Scientist: The target is a NUDIX hydrolase from Actinomycetota, and the binder is a 77-residue minibinder.

Target: MTEPDEGRTVLAAGGVVRRRRVDRGHRKHEEIAVVHRPRYDDWSLPKGKLEPGEPAETGALREVEEETGLRCRLGPELSSTRYRDRHGRPKQVRYWMMDPIEDTDFVPNDEVDELRWCSPHDAVKLLTYEHDRRLVEDLRE

Starting design: MSDEDMEDLNPEQRKFVREVFGKEYKTASELVEKMSLEEIWEELLEAMMEMPDDDDDNIDIDSFQRNLKKMYNRKKQ

In silico complex, binder last:
Amino acid sequence: MTEPDEGRTVLAAGGVVRRRRVDRGHRKHEEIAVVHRPRYDDWSLPKGKLEPGEPAETGALREVEEETGLRCRLGPELSSTRYRDRHGRPKQVRYWMMDPIEDTDFVPNDEVDELRWCSPHDAVKLLTYEHDRRLVEDLRE
Amino acid sequence: MSDEDMEDLNPEQRKFVREVFGKEYKTASELVEKMSLEEIWEELLEAMMEMPDDDDDNIDIDSFQRNLKKMYNRKKQ
Repeated sequence: MTEPDEGRTVLAAGGVVRRRRVDRGHRKHEEIAVVHRPRYDDWSLPKGKLEPGEPAETGALREVEEETGLRCRLGPELSSTRYRDRHGRPKQVRYWMMDPIEDTDFVPNDEVDELRWCSPHDAVKLLTYEHDRRLVEDLRE
Repeated sequence: MSDEDMEDLNPEQRKFVREVFGKEYKTASELVEKMSLEEIWEELLEAMMEMPDDDDDNIDIDSFQRNLKKMYNRKKQ
């Protein structure tokens, strides 16, 4: 009989949601979605905890839609992030590249009050957490 | 406390140190002169435990403790 699940890894999933924009000079550029959470006063990639038995891909799409309102097409999986949280619990967050299926106006909710579309360069400056910044930096290469 | 004063910490970690100690101490040197590393860590940990208890926080506790020790040792010189 194994030990209780007290040391089990917390599993979460999220996405780098990208869109293509044309600026005033008619140059095309890529933007990614970054969200602000008033509870933590932070900027991060949209993500959340998986439900019991939930496939990570399903949870990633669900959490992105819950936080941003965007229904997305799933792209390739990206590097995962691993760390211990403030309670000492191991946590793993898996991320996917995602593309929105349709344009949707952002509507603030209890978890997220602002959605900002940023170039990857500006996202790196805005993101609060080193592991999120590193993920985005690796995409630019 | 400026970002340069706390260069060993990442921005999230600096925010916590500022929040907990910034009203009482103007510099990291002042902080480490008045408190031991263990006392500083206990106050920071207590502050983190007072945050809302949900599983969406992004704090990496090992990184924070490691970087704090680095800052403490550098400022104590």

What is the site like?

Colleague: It is rich in basic residues, including Arg37, Lys47, Lys49 and Arg86, alongside Tyr40, Tyr129 and the acidic Glu67 and Glu111. The binder lays an acidic loop, residues 51 to 60, across it. Structures and binding changes alike are computed, not measured, reflecting a model's assessment of each interface.

Scientist: With the start as our working design, what does Asp57Thr/Asp62Trp do?

Colleague: Predicted binding is greatly reduced. Loop residue Asp57 and helix 4's Asp62 form salt bridges with target Arg86 and Arg84, respectively. Losing those charges may be costly, but the variant has no reliable placement to inspect.

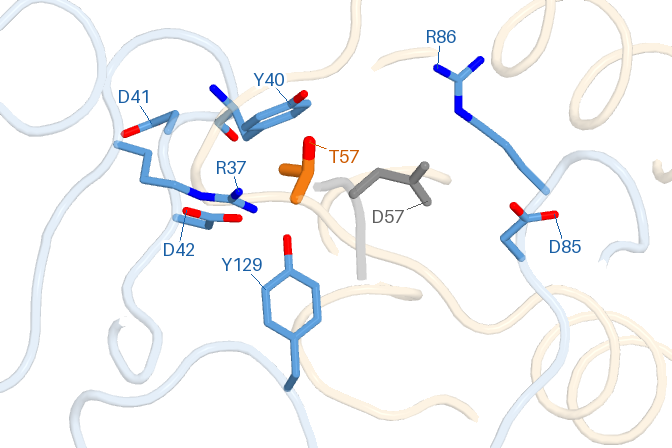
Asp57Thr is shown with the old side chain gray, the new one orange, and target residues, including Tyr40 and Arg86, blue. Throughout, dashed lines are the polar contacts of just the one model drawn; the discussion ignores those that don't recur across predictions.

Scientist: And Asp55Thr/Asp57Pro/Asn58Gln/Asp62Glu?

Colleague: That reduces predicted binding. The loop gives up the acids that pair with target Lys49 and Arg86, and lengthens the amide that hydrogen-bonds to target Lys47. The new contacts are uncertain, and no single edit can be blamed.

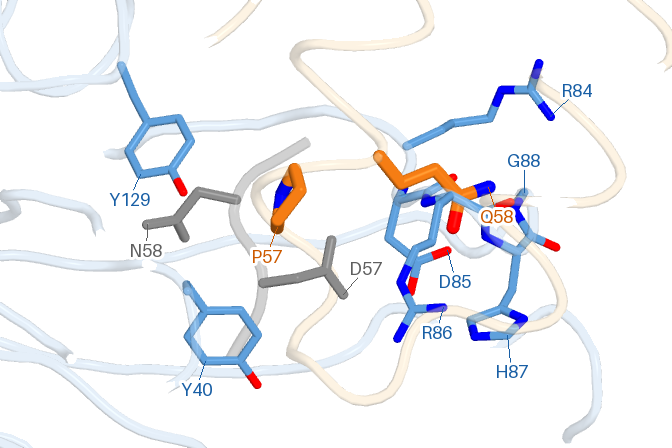
Asn58Gln and Asp57Pro appear with target Tyr40, Arg86 and Tyr129.

Scientist: What about Asp56Asn alone?

Colleague: Predicted binding falls sharply. In the loop, Asp56 has a backbone hydrogen bond with target Arg37 and sits near target Glu67 and Glu111. Neutralizing it should ease repulsion, yet the binder's placement becomes uncertain. The contacts don't explain this.

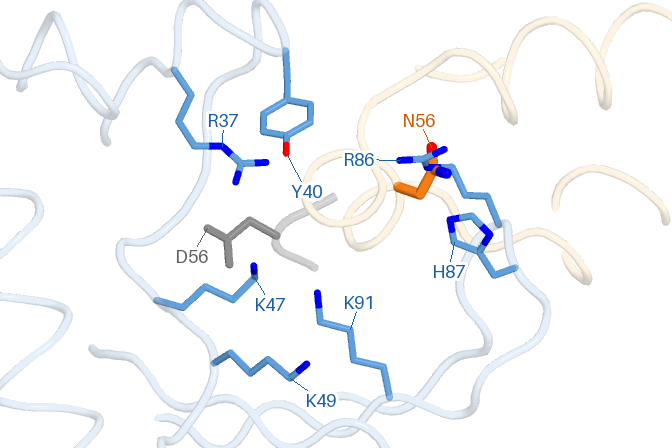
Asp56Asn is drawn among target Arg37, Lys47 and Lys49.

Scientist: How does Pro52Ile fare?

Colleague: There is a large reduction in predicted binding. Pro52 rests against target Arg39 and has a backbone hydrogen bond with target Arg86. Its ring may help shape the loop, though isoleucine's contacts are unresolved.

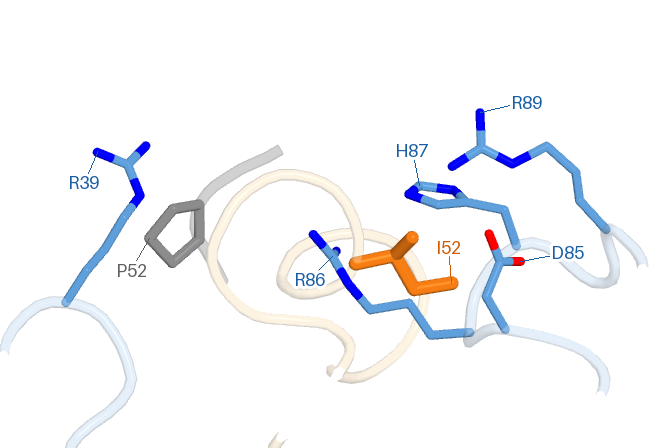
Pro52Ile is shown with target Arg39, Arg86 and His87.

Scientist: And Asp60Phe?

Colleague: Predicted binding is reduced. Loop residue Asp60 lies against target Tyr83. A bulky ring may fit poorly there, but the modelled complex is too uncertain to tell.

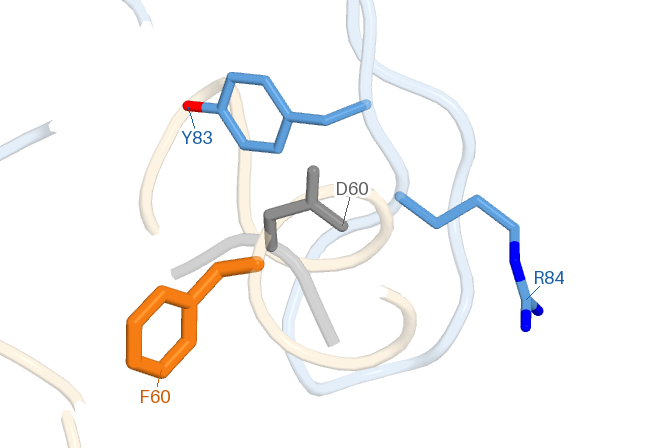
Asp60Phe appears beside target Tyr83 and Arg84.

Scientist: What happens next door, with Ile59Phe?

Colleague: Predicted binding improves, making this the working design. Ile59 only grazes target residues 83 to 86, whereas phenylalanine settles against target Arg86, plausibly because a flat ring suits arginine's broad surface. Binder Glu12 also gains a salt bridge to that arginine, although some nearby hydrogen bonds disappear.

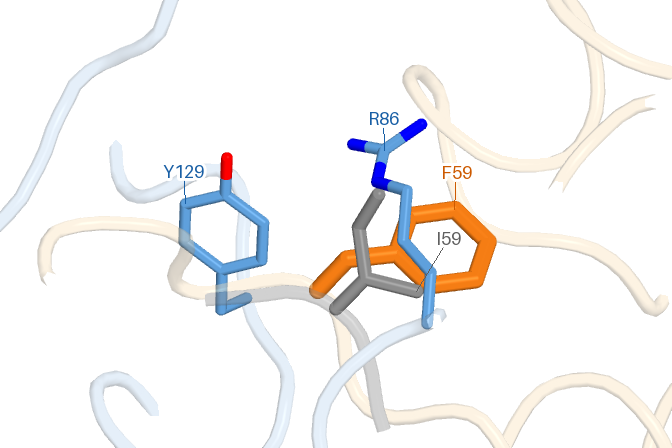
Ile59Phe is drawn with target Arg86 and Tyr129.

Scientist: What about Met6Leu/Glu24Lys/Met51Glu/Asn58Asp?

Colleague: Predicted binding is strongly reduced, with no dependable arrangement of the complex. Met6 and Glu24 have no steady contacts to lose, while Met51 touches target Arg86 and Asn58 hydrogen-bonds to target Lys47. The two added loop acids are therefore the likelier causes.

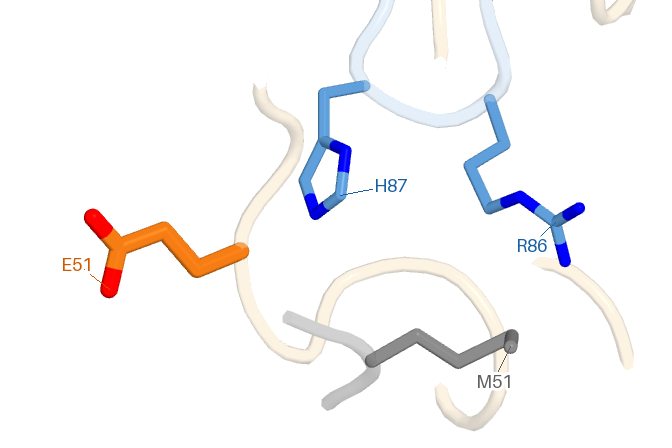
Met51Glu is shown beside target Arg86 and His87.

Scientist: And Asp56Asn/Ser63His?

Colleague: This pair improves predicted binding and is carried forward. Asn56 sheds the repulsion from target Glu111 and hydrogen-bonds to target Arg37 and Tyr129. In helix 4, His63 keeps serine's hydrogen bond to target Glu130 and adds packing. Since Asp56Asn alone fares badly in the starting design, its effect may depend on Phe59 or His63.

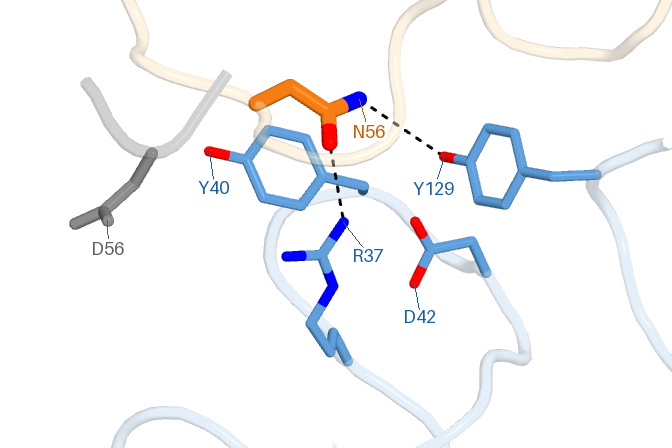
Asp56Asn appears with target Arg37, Tyr40 and Tyr129.

Scientist: How about Asn10Asp/Lys15His/Phe16Met/Asn58Asp?

Colleague: Predicted binding is improved, and all four enter the working design. Around the start of helix 1, Asp10 now leans on target Tyr129 and His15 on target Tyr40, where their predecessors make little contact. Binder Pro11 joins in, while Met16 remains marginal. Asp58 trades hydrogen bonds with target Ser44 and Lys47 for salt bridges to Arg37 and Lys47, but lies near target Asp132. The contributions can't be separated.

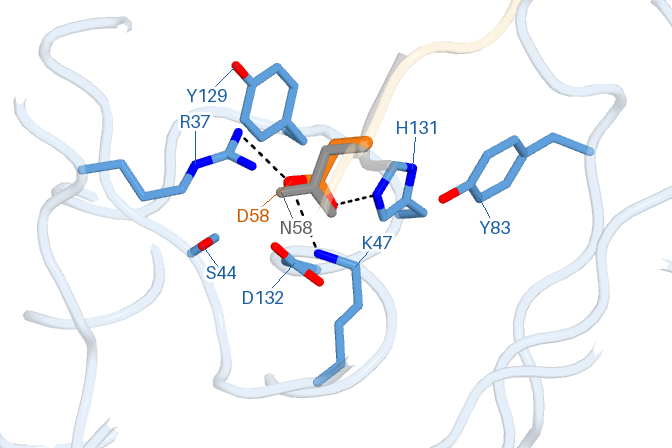
Asn58Asp is drawn among target Arg37, Lys47, His131 and Asp132.

Scientist: What does Lys75Leu do?

Colleague: Predicted binding is essentially unchanged. Neither side chain at this helix 4 position steadily touches the target, which probably explains it. The working design keeps lysine.

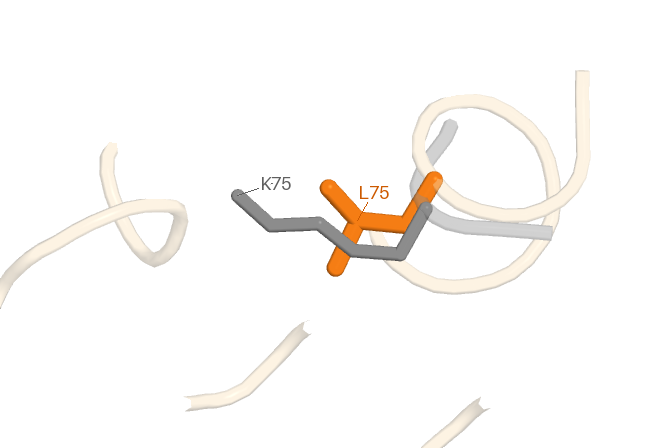
Lys75Leu is shown with no target residue near enough to draw.

Scientist: And His15Lys/Met51Glu/Pro52Glu/Asn56Asp?

Colleague: Predicted binding drops steeply, and the binder shifts. Position 15 loses target Tyr40, and position 56 loses the hydrogen bonds it now makes to target Lys47 and Glu67. Glu52 merely brushes target His87. Glu51 gains a salt bridge to target Arg86, apparently too little compensation.

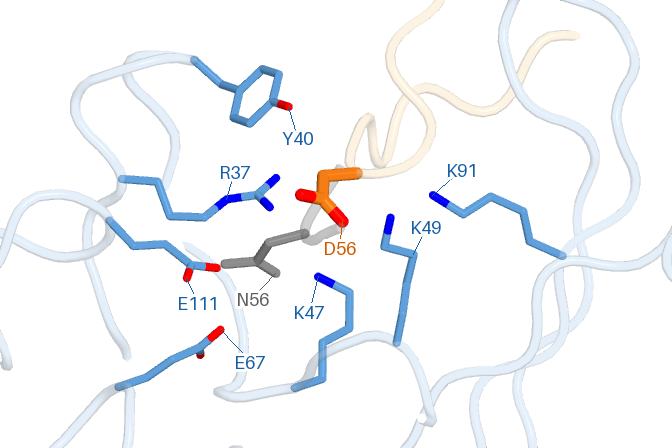
Asn56Asp appears with target Arg37, Lys47, Glu67 and Glu111.

Scientist: What about the reversions Asp58Asn/His63Ser?

Colleague: They improve predicted binding, so both are kept. Asn58 gives up the salt bridges but hydrogen-bonds to target Lys47 and still nestles against target Tyr129 and His131. Removing a negative charge near target Asp132 may help. Neither residue at 63 has a steady contact here, though that edit could still contribute.

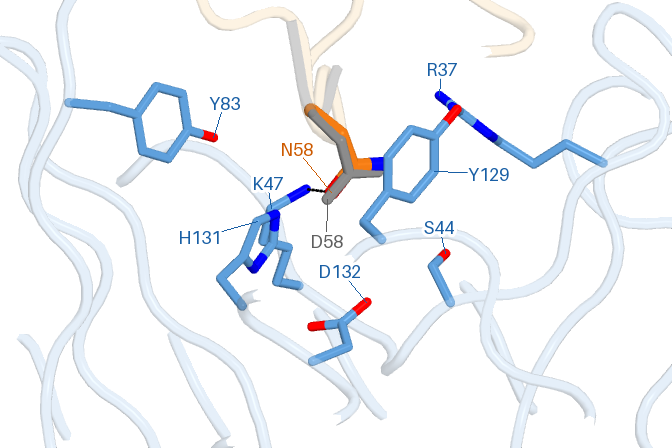
Asp58Asn is shown among target Lys47, Tyr129, His131 and Asp132.

Scientist: How does Asn58Trp fare?

Colleague: Predicted binding is much reduced. Tryptophan leaves target Tyr129 and His131 for target Leu11, Ala12 and residues 47 to 49, and the binder moves. The ring is probably too large for asparagine's niche.

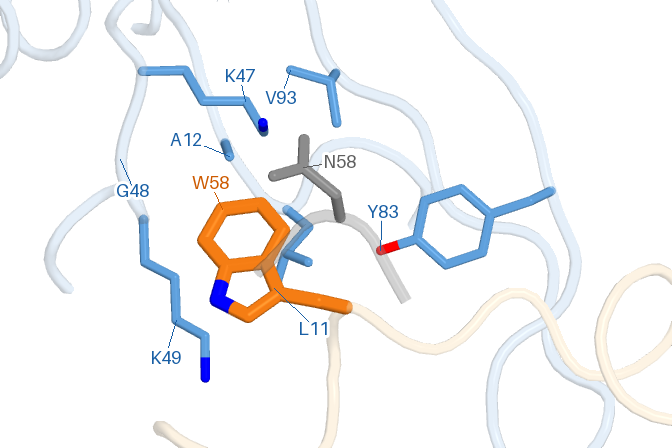
Asn58Trp is drawn with target Leu11, Ala12, Lys47 and Lys49.

Scientist: And Ile61Pro?

Colleague: The loss in predicted binding is large. In helix 4, both residues lie against target residues 84 to 86, but only isoleucine makes a backbone-to-backbone hydrogen bond with target Arg84. Proline's lack of an amide hydrogen is a likely cause.

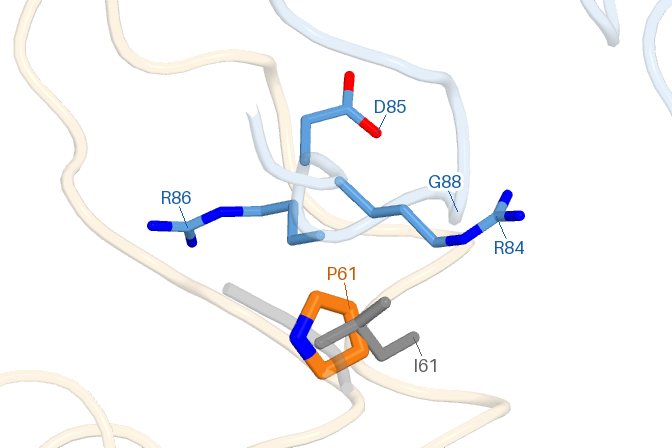
Ile61Pro appears beside target Arg84, Asp85 and Arg86.

Scientist: What happens with Glu12Asn/His15Arg/Met51Lys/Asp54Glu?

Colleague: Together they greatly reduce predicted binding. Positions 12 and 54 lose salt bridges to target Arg37 and Arg39, Arg15 scarcely reaches target Tyr40, and position 51 loses its backbone hydrogen bond with target His87. A more positive binder may also suit this basic site poorly.

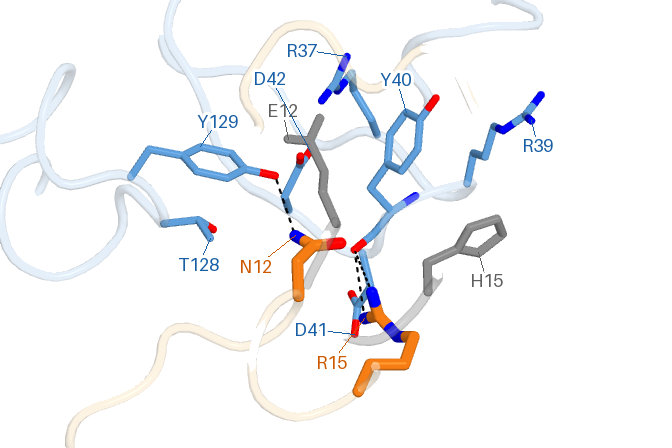
Glu12Asn and His15Arg are shown with target Arg37, Tyr40 and Tyr129.

Scientist: And Met51Gln/Asp53Gln/Asp54Trp/Asn56Glu?

Colleague: Predicted binding is far lower, and the new contacts can't be assigned. The edits remove Asp53, which pairs with target Lys49 and Arg89, and Asp54, which pairs with target Arg39. They also put an acid where Asn56 hydrogen-bonds to target Glu67. Any of these could hurt.

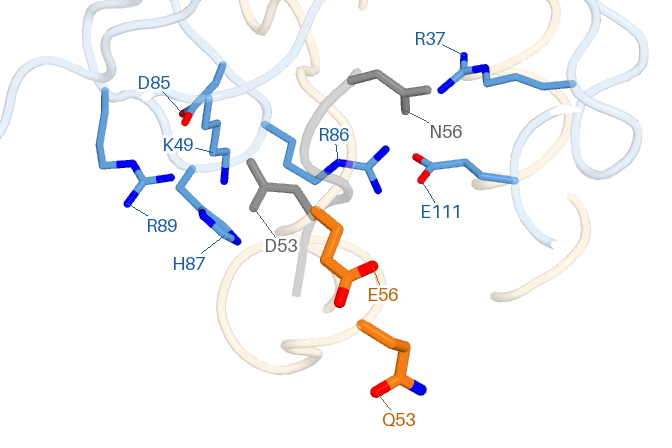
Asn56Glu and Asp53Gln are drawn with target Arg37, Lys49, Arg89 and Glu111.

Scientist: Which design comes out best overall?

Colleague: The working design after Asp58Asn/His63Ser. It differs from the start by Asn10Asp/Lys15His/Phe16Met/Asp56Asn/Ile59Phe, with greatly improved predicted binding and a confidently modelled interface.

Final design: MSDEDMEDLDPEQRHMVREVFGKEYKTASELVEKMSLEEIWEELLEAMMEMPDDDNDNFDIDSFQRNLKKMYNRKKQ

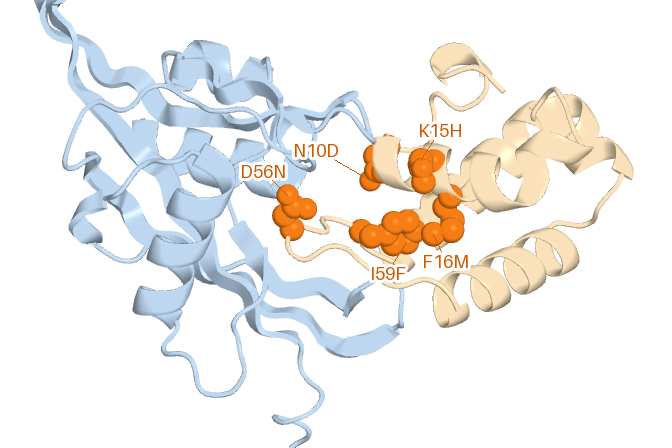
The whole final complex shows the target pale blue, the binder pale orange, and side chains that differ from the start as orange spheres.

Scientist: So what does this target want from a binder?

Colleague: The predictions favor acids at binder positions 53, 54, 57 and 62, facing the target's arginines and Lys49. In the final context they favor small neutral amides at 56 and 58, where the target has acids of its own. Phe59 supplies a ring against target Arg86, and Ile61 offers packing and a backbone able to bond with target Arg84. A second patch, binder Asp10, Pro11, Glu12 and His15, covers target Tyr40 and Tyr129. Many of these preferences rest on grouped edits.

The predictions disfavor stripping the paired acids, and every combination that replaces Met51 fares poorly. Single edits warn against isoleucine in place of Pro52, bulky aromatics at 58 or 60, and proline at 61.